Reading the interface of a minibinder against AmmeMemoRadiSam system protein B

The target, AmmeMemoRadiSam system protein B from ecological metagenomes (possibly a single domain): MNTTVADFDATLERLTRHGLSIRPHIILGLHYGKFLGEYAALEMIKKYPTHALILVILTPLHDTPMEDVDPPPTAEVEEFFQRARIAMPDSNILVGCARPGSDYKKVVDLAAVSAGLNGIAYPAEGIIDFSKTKGLQPSFYENSCSCGID

The starting binder, a helical protein of 93 residues: SIFDGMLIFNINKSDEKIKEYIKEGKAEIAVSALSIFLDIAHIAEKSDPKTVKDILKYLAKQIELKIKGKGLSEAEKEFYRQVLKQIRKAIKN

A model of the two together, with the target as the first chain:
Amino acid sequence: MNTTVADFDATLERLTRHGLSIRPHIILGLHYGKFLGEYAALEMIKKYPTHALILVILTPLHDTPMEDVDPPPTAEVEEFFQRARIAMPDSNILVGCARPGSDYKKVVDLAAVSAGLNGIAYPAEGIIDFSKTKGLQPSFYENSCSCGID
Amino acid sequence: SIFDGMLIFNINKSDEKIKEYIKEGKAEIAVSALSIFLDIAHIAEKSDPKTVKDILKYLAKQIELKIKGKGLSEAEKEFYRQVLKQIRKAIKN
Repeated sequence: MNTTVADFDATLERLTRHGLSIRPHIILGLHYGKFLGEYAALEMIKKYPTHALILVILTPLHDTPMEDVDPPPTAEVEEFFQRARIAMPDSNILVGCARPGSDYKKVVDLAAVSAGLNGIAYPAEGIIDFSKTKGLQPSFYENSCSCGID
Repeated sequence: SIFDGMLIFNINKSDEKIKEYIKEGKAEIAVSALSIFLDIAHIAEKSDPKTVKDILKYLAKQIELKIKGKGLSEAEKEFYRQVLKQIRKAIKN
């Protein structure tokens, strides 16, 4: 695997210079449930206009090297949501469907609403009502994003 | 579509390919998949080849499950089959 950070930066620049709508994705916790490149990816992406930034979270999968890892702590996910909102205040930031379920999903979705993210795929139960109590109007959707990861 | 998969590999190479894809009306779908590899590039810069292979194996499984599930058109499934072929090639190298 030989794709470099410089190659992706050049690709983002070329796509946006030609006026293309891009939806970059960041998979939180891709390094065995820990952050390694996520904030660097955010710093690169924020330089360019985007249609949306899509945030998804490592979900351990059977028969993969990640099968026994824990997903990233929800406190670190919440921090990333807040920092992404600050770094890209006018951008559309969406939570994709690929994220751990159950109680983890509820905590994450609450953090996404509280951070002022713009949308959540397949929100956990109660999240729509919670957003109303905050006076916020995120989008809630039940279709896959156009990428394969979420 | 296959065209979307080719955009990922060609767009790093020239402005001419980008202009061609815009003229053909294929650009918006193609750029949606660009991001699959963004995290991997940043991780690879700071880690070792085994870590990159583990991540690629994980992503291959995610994409396999996405293709088998619901919510993708046949064109989108074909695009992800081409991405999957490239991931599997990278794992073997």

The site spans a helical face of the target around Phe8, Arg14 and His18, a strand from His25 to Ile27, and loops bearing Leu30, Tyr32, Leu61 and Ile149. The binder's third helix lies across the middle, with its second and fourth on either side. All structures and outcomes here are computed predictions, untested by experiment.

Changes are always in the binder, and the residues they contact belong to the target. Each design is compared with the parent sequence, the best so far, and is carried forward only if it improves on it.

With Lys50→Phe/Tyr80→Thr, the modelled interface is essentially unchanged. Position 50 only grazes the target's Tyr32 either way. Tyr80, in the fifth helix, hydrogen-bonds to the target backbone from Ser146 to Gly148, and the shorter threonine loses that contact, so these bonds appear dispensable.

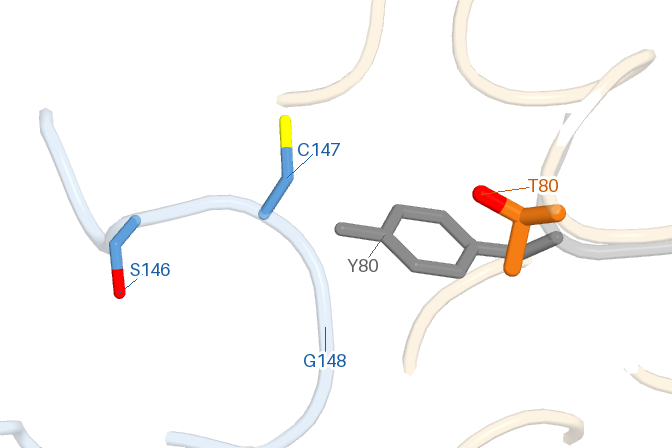
Tyr80→Thr beside the target's Ser146, Cys147 and Gly148, with the old side chain gray, the new one orange and target residues blue. Each close-up shows one of several predicted models, with close polar atoms joined by dashes; the text counts only contacts that most of the models share.

Asp54→Pro/Tyr80→Arg also leaves the modelled interface about level. Proline, in the fourth helix, keeps contact with Pro65 but gives up aspartate's hydrogen bond to Tyr32. Arg80 rests against Gly148 without tyrosine's backbone bonds. New contacts from the binder's Thr51 and Ile55 to Tyr32 may compensate.

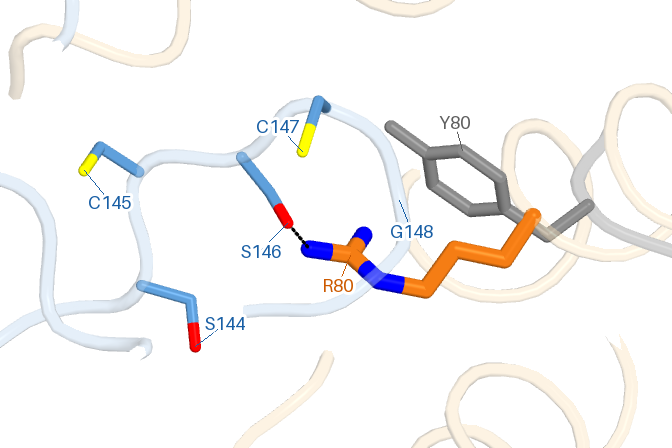
Tyr80→Arg with target residues Ser144 to Gly148.

After Glu28→Ile/Leu56→Ala, the modelled interface deteriorates. Ile28, in the third helix, gains a nonpolar contact with Leu20, but the binder's Ile11 and Val31 lose Leu15. Position 56 has no lasting target contact in either form, so trimming it may instead weaken the binder's own core.

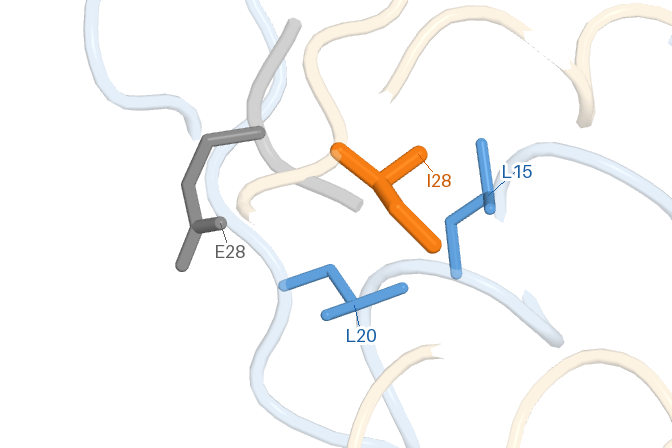
Glu28→Ile with the target's Leu15 and Leu20.

The modelled interface improves with Asp39→Gln/His42→Lys, both in the third helix. Gln39 keeps the hydrogen bond to the Ile27 backbone and also reaches Leu30. A longer, neutral side chain plausibly suits these nonpolar surroundings better than a carboxylate, which is costly to bury. Lys42 retains Gly37 and Ala40 while dropping histidine's contacts with Val5, Ala41 and Met44. Neither change can be credited separately, and both enter the parent sequence.

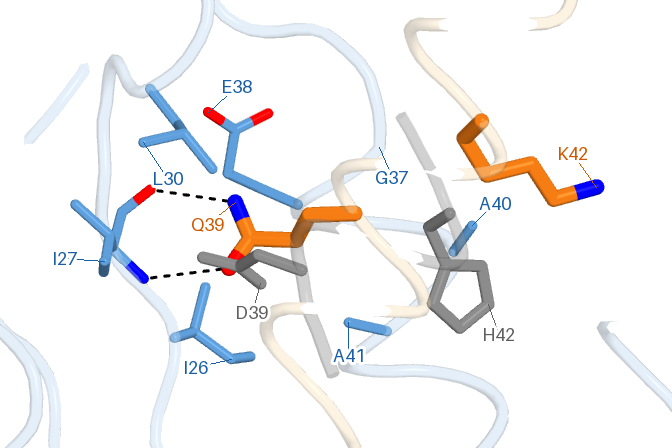
Asp39→Gln/His42→Lys with the target's Ile26, Ile27, Leu30, Gly37 and Ala40.

With Ser32→Asn/Gln39→Arg, the modelled interface deteriorates, and the binder settles in a different position. In the parent sequence, Ser32 of the third helix hydrogen-bonds to His25, which asparagine only brushes. Arg39 trades the Ile27 backbone bond for one to Leu36 and a salt bridge with Glu38. The new charge pair apparently cannot make up for the lost hold on the strand.

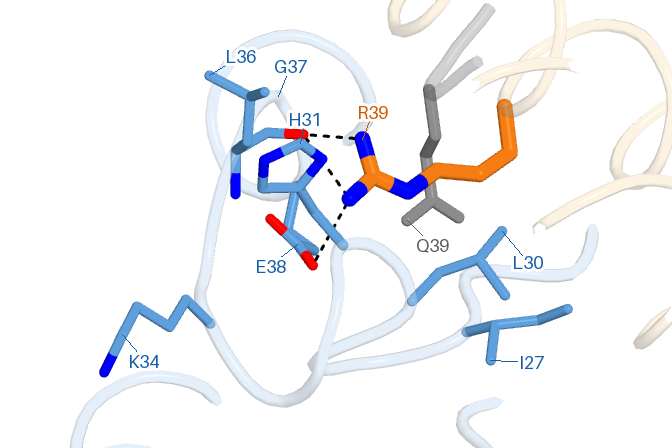
Gln39→Arg with the target's Ile27, Leu30, Leu36 and Glu38.

Phe9→Leu/Arg88→Glu makes no real difference to the modelled interface. Leucine, in a binder loop, lies against the target's Phe8 as phenylalanine does, suggesting that a ring is unnecessary. Position 88 stays clear of the target with either charge.

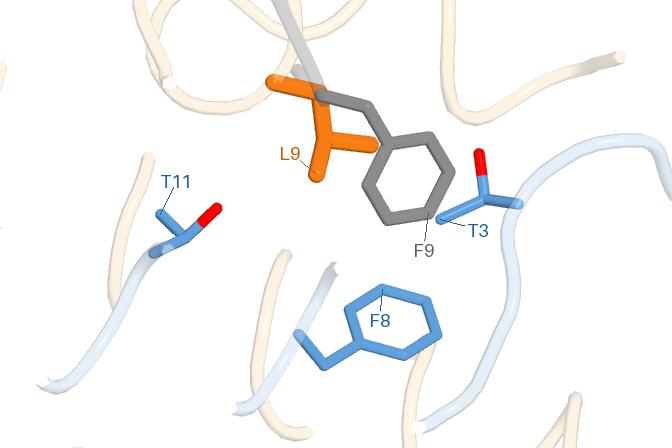
Phe9→Leu with the target's Thr3, Phe8 and Thr11.

Next comes Ser14→Asn/Glu76→Gln, and the modelled interface improves. Loop position 14 only skims Arg14 before and after, and position 76, in the fifth helix, has no persistent contact, so their own contacts do not explain the gain. The effect may be indirect: the binder's Asn12 gains a hydrogen bond to Asp7, Val31 reaches Leu12, and Ala33 meets Ile149. Both changes join the parent sequence.

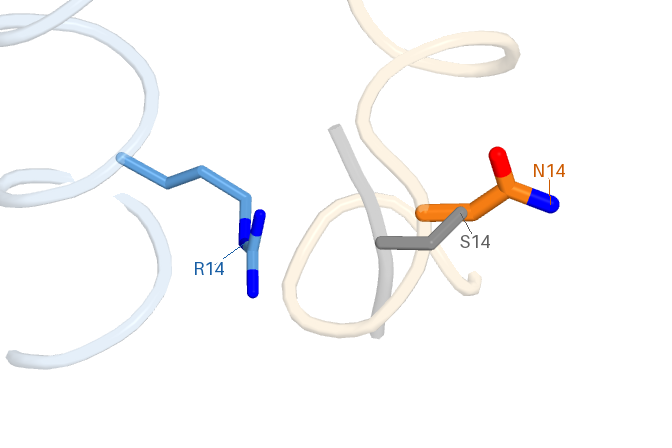
Ser14→Asn beside the target's Arg14.

Asp54→Val/Gln62→Tyr causes the modelled interface to deteriorate. Valine touches Tyr32, Pro65 and Met66 but cannot hydrogen-bond to Tyr32. Tyr62, also in the fourth helix, replaces glutamine's steady contact with Leu61 by glancing ones. Because the earlier design with Pro54 lost the same bond harmlessly, position 62 is the likelier cause, though this is not isolated.

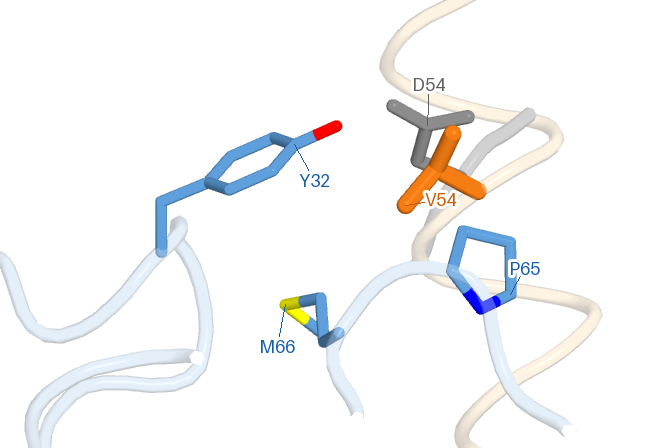
Asp54→Val with the target's Tyr32, Pro65 and Met66.

Under Ser32→Ala/Gln39→Ser, the modelled interface deteriorates sharply. In the parent sequence, Ser32 bonds to His25 and the Gly148 backbone, while Gln39 bonds to the Ile27 backbone and touches Leu30. Neither replacement keeps a stable contact. Alanine has no hydroxyl and serine is probably too short at 39, so the third helix loses polar anchors at both positions.

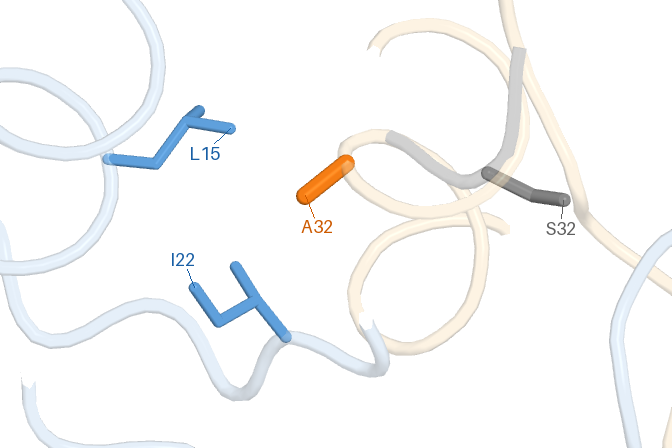
Ser32→Ala with the target's Leu15 and Ile22, the old binder superimposed on the new pose.

The modelled interface holds steady with Asp4→Asn/Lys57→Arg. Position 4, in the first helix, loses only a faint contact with Thr3. Arginine lies against Pro65 just as lysine does, probably through the nonpolar stem they share.

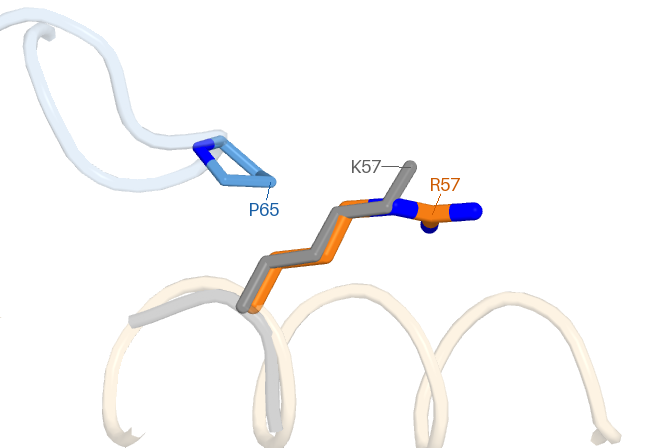
Lys57→Arg beside the target's Pro65.

Ala27→Ile/Lys57→Glu likewise leaves the modelled interface much as it was. Ile27, in the binder's third helix, gives up alanine's contact with Leu20 and only grazes Leu15 and Ile22. Glu57 still meets Pro65, which suggests that charge matters little there.

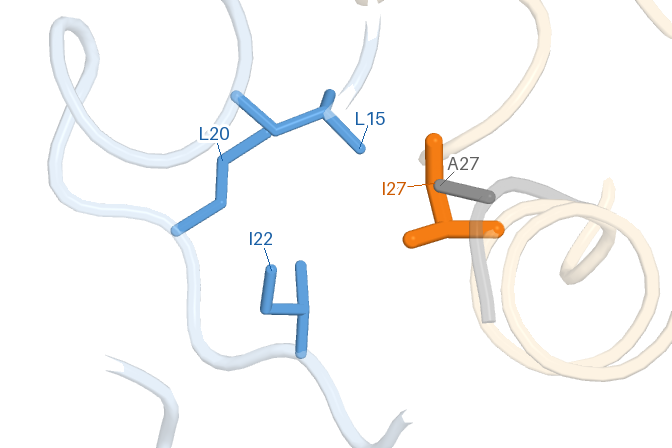
Ala27→Ile with the target's Leu15, Leu20 and Ile22.

For Asn12→Leu/Asp15→Glu, the modelled interface is again comparable. Leucine loses the Asp7 hydrogen bond and gains contact with Leu15, while its backbone still bonds to Arg14. Glu15, in the second helix, keeps the Arg14 salt bridge and adds another to Arg17 and a hydrogen bond to His18. These additions bring no net benefit, perhaps because exposed polar groups compete with water.

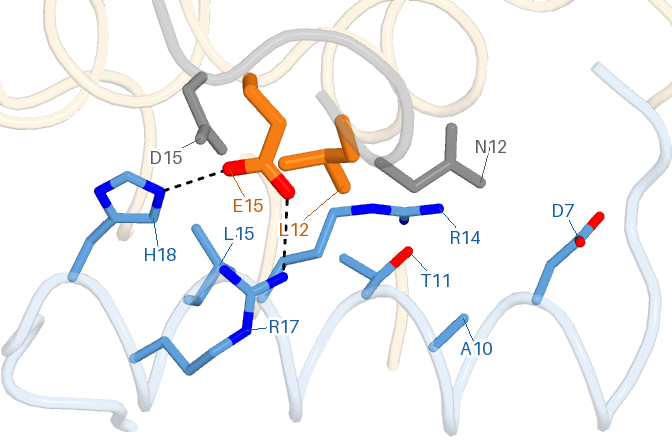
Asn12→Leu/Asp15→Glu with the target's Asp7, Thr11, Arg14, Leu15, Arg17 and His18.

With Tyr58→Trp/Gln62→Glu, the modelled interface deteriorates and the binder is displaced. Tyr58, in the fourth helix, sits among the target's Leu30, Leu58, Leu61, Thr64 and Met66 and bonds to the Thr59 backbone. Tryptophan keeps that bond, gains Ile27 and loses Thr64, while Glu62 still touches Leu61. The larger ring may force the move, or the new charge may be unwelcome beside leucine.

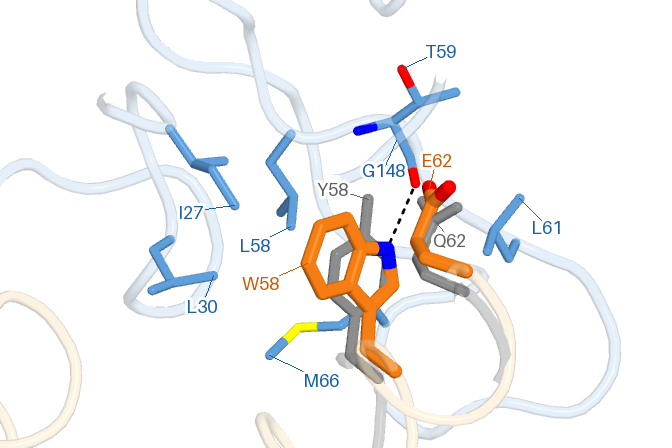
Tyr58→Trp/Gln62→Glu with the target's Ile27, Leu30, Leu58, Thr59, Leu61 and Met66.

Ser32→Thr/Ile43→Tyr makes the modelled interface deteriorate severely. Tyr43, in the third helix, preserves contact with Leu30, His31 and Leu36 and adds hydrogen bonds to Glu38 and the backbone of His31 and Leu36. Thr32, despite its hydroxyl, loses both His25 and Gly148. Its extra methyl group may not fit, although the bulk of tyrosine could also disturb the helix's seating.

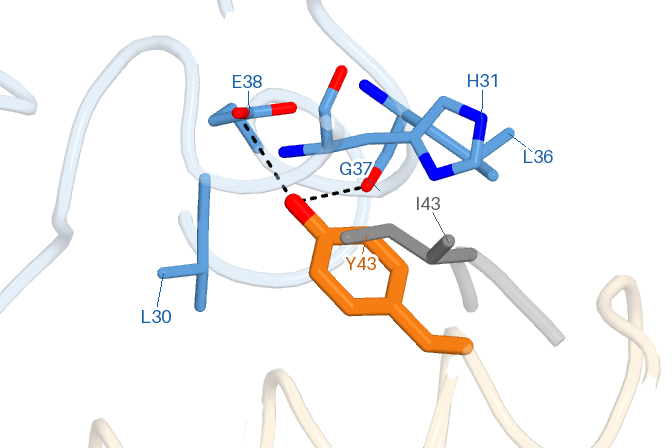
Ile43→Tyr with the target's Leu30, His31, Leu36 and Glu38.

The modelled interface deteriorates with Ile18→Tyr/Ile55→Met, and the binder sits differently on the target. Ile18, in the second helix, rests against Arg14 and His18, whereas tyrosine finds no lasting partner. The binder's Asn12 also loses Asp7, Ala10 and Thr11. Met55 keeps the Leu30 contact, so poor accommodation of the ring at 18 is the more plausible explanation.

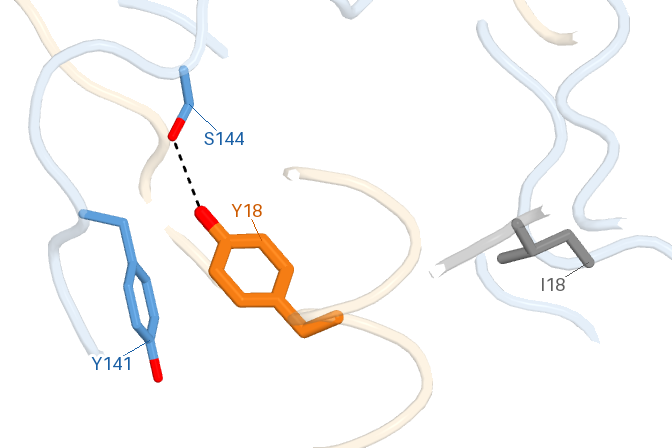
Ile18→Tyr with the target's Tyr141 and Ser144, the old binder superimposed on the new pose.

Following Lys61→Trp/Gln62→Glu, the modelled interface deteriorates. Tryptophan, in the fourth helix, touches the same Leu61 and Thr64 as lysine, gaining no partner for its size. Glu62 has only fleeting contacts, including with Leu61. Like the earlier results with tyrosine and glutamate, this is consistent with a preference for a neutral side chain of moderate size at 62.

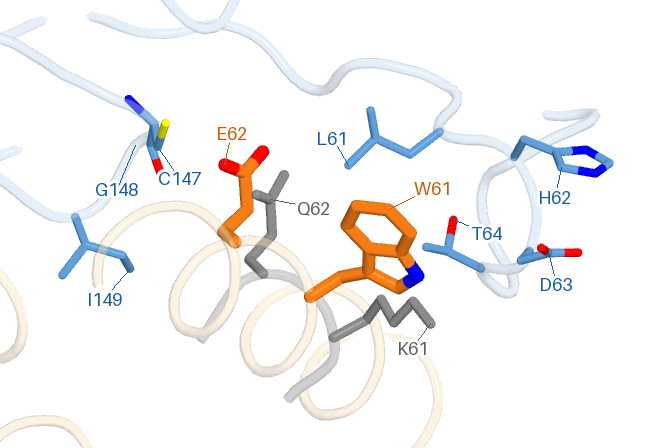
Lys61→Trp/Gln62→Glu with the target's Leu61, Thr64 and Cys147 to Ile149.

Leu7→Ser/Ile40→Leu has no appreciable effect on the modelled interface. Loop position 7 makes no sustained contact, and position 40, in the third helix, loses only a light touch on Leu30. The bond from the binder's Asn12 to Asp7 disappears too, so it seems inessential.

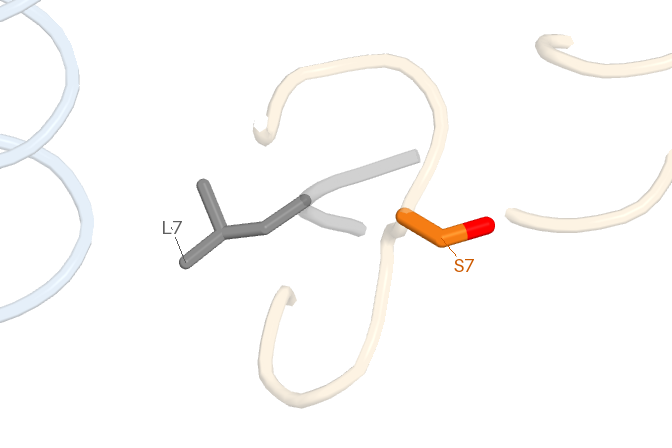
Leu7→Ser, the old binder superimposed on the new pose, with no target residue near enough to draw.

The best design carries Ser14→Asn/Asp39→Gln/His42→Lys/Glu76→Gln. Its modelled interface is greatly improved over the start and is predicted with confidence.

Its sequence is: SIFDGMLIFNINKNDEKIKEYIKEGKAEIAVSALSIFLQIAKIAEKSDPKTVKDILKYLAKQIELKIKGKGLSEAQKEFYRQVLKQIRKAIKN

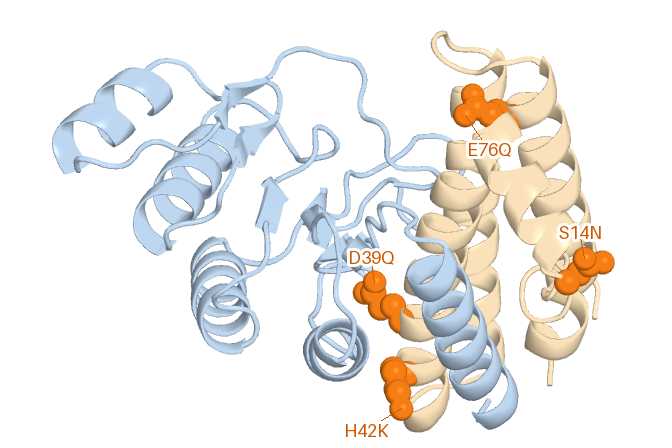
The final complex, with the target pale blue, the binder pale orange and the side chains that differ from the start as orange spheres.

For this target, the predictions favor a third helix fastened to the strand by small Ser32 at His25 and neutral Gln39 at the Ile27 backbone, with Lys42 nearby. The binder's Leu34, Ile36, Leu38 and Ile43 supply nonpolar contact around them. On one flank, the favored arrangement places Tyr58 among the target's loop leucines, with Gln62 against Leu61. On the other, it places compact Ile18 and an acidic residue at 15 beside the target's Arg14. Asn14 and Gln76 are favored as a pair for unclear reasons, while positions 9, 57 and 80 tolerate the substitutions tried.

The predictions argue against replacing Ser32 or Gln62, against arginine or serine at 39, and against larger aromatic side chains at 18, 43, 58 and 61. Since every change comes paired with another, these assignments remain inferences. Extra hydrogen bonds or salt bridges are not expected to help when the anchors on the strand are lost.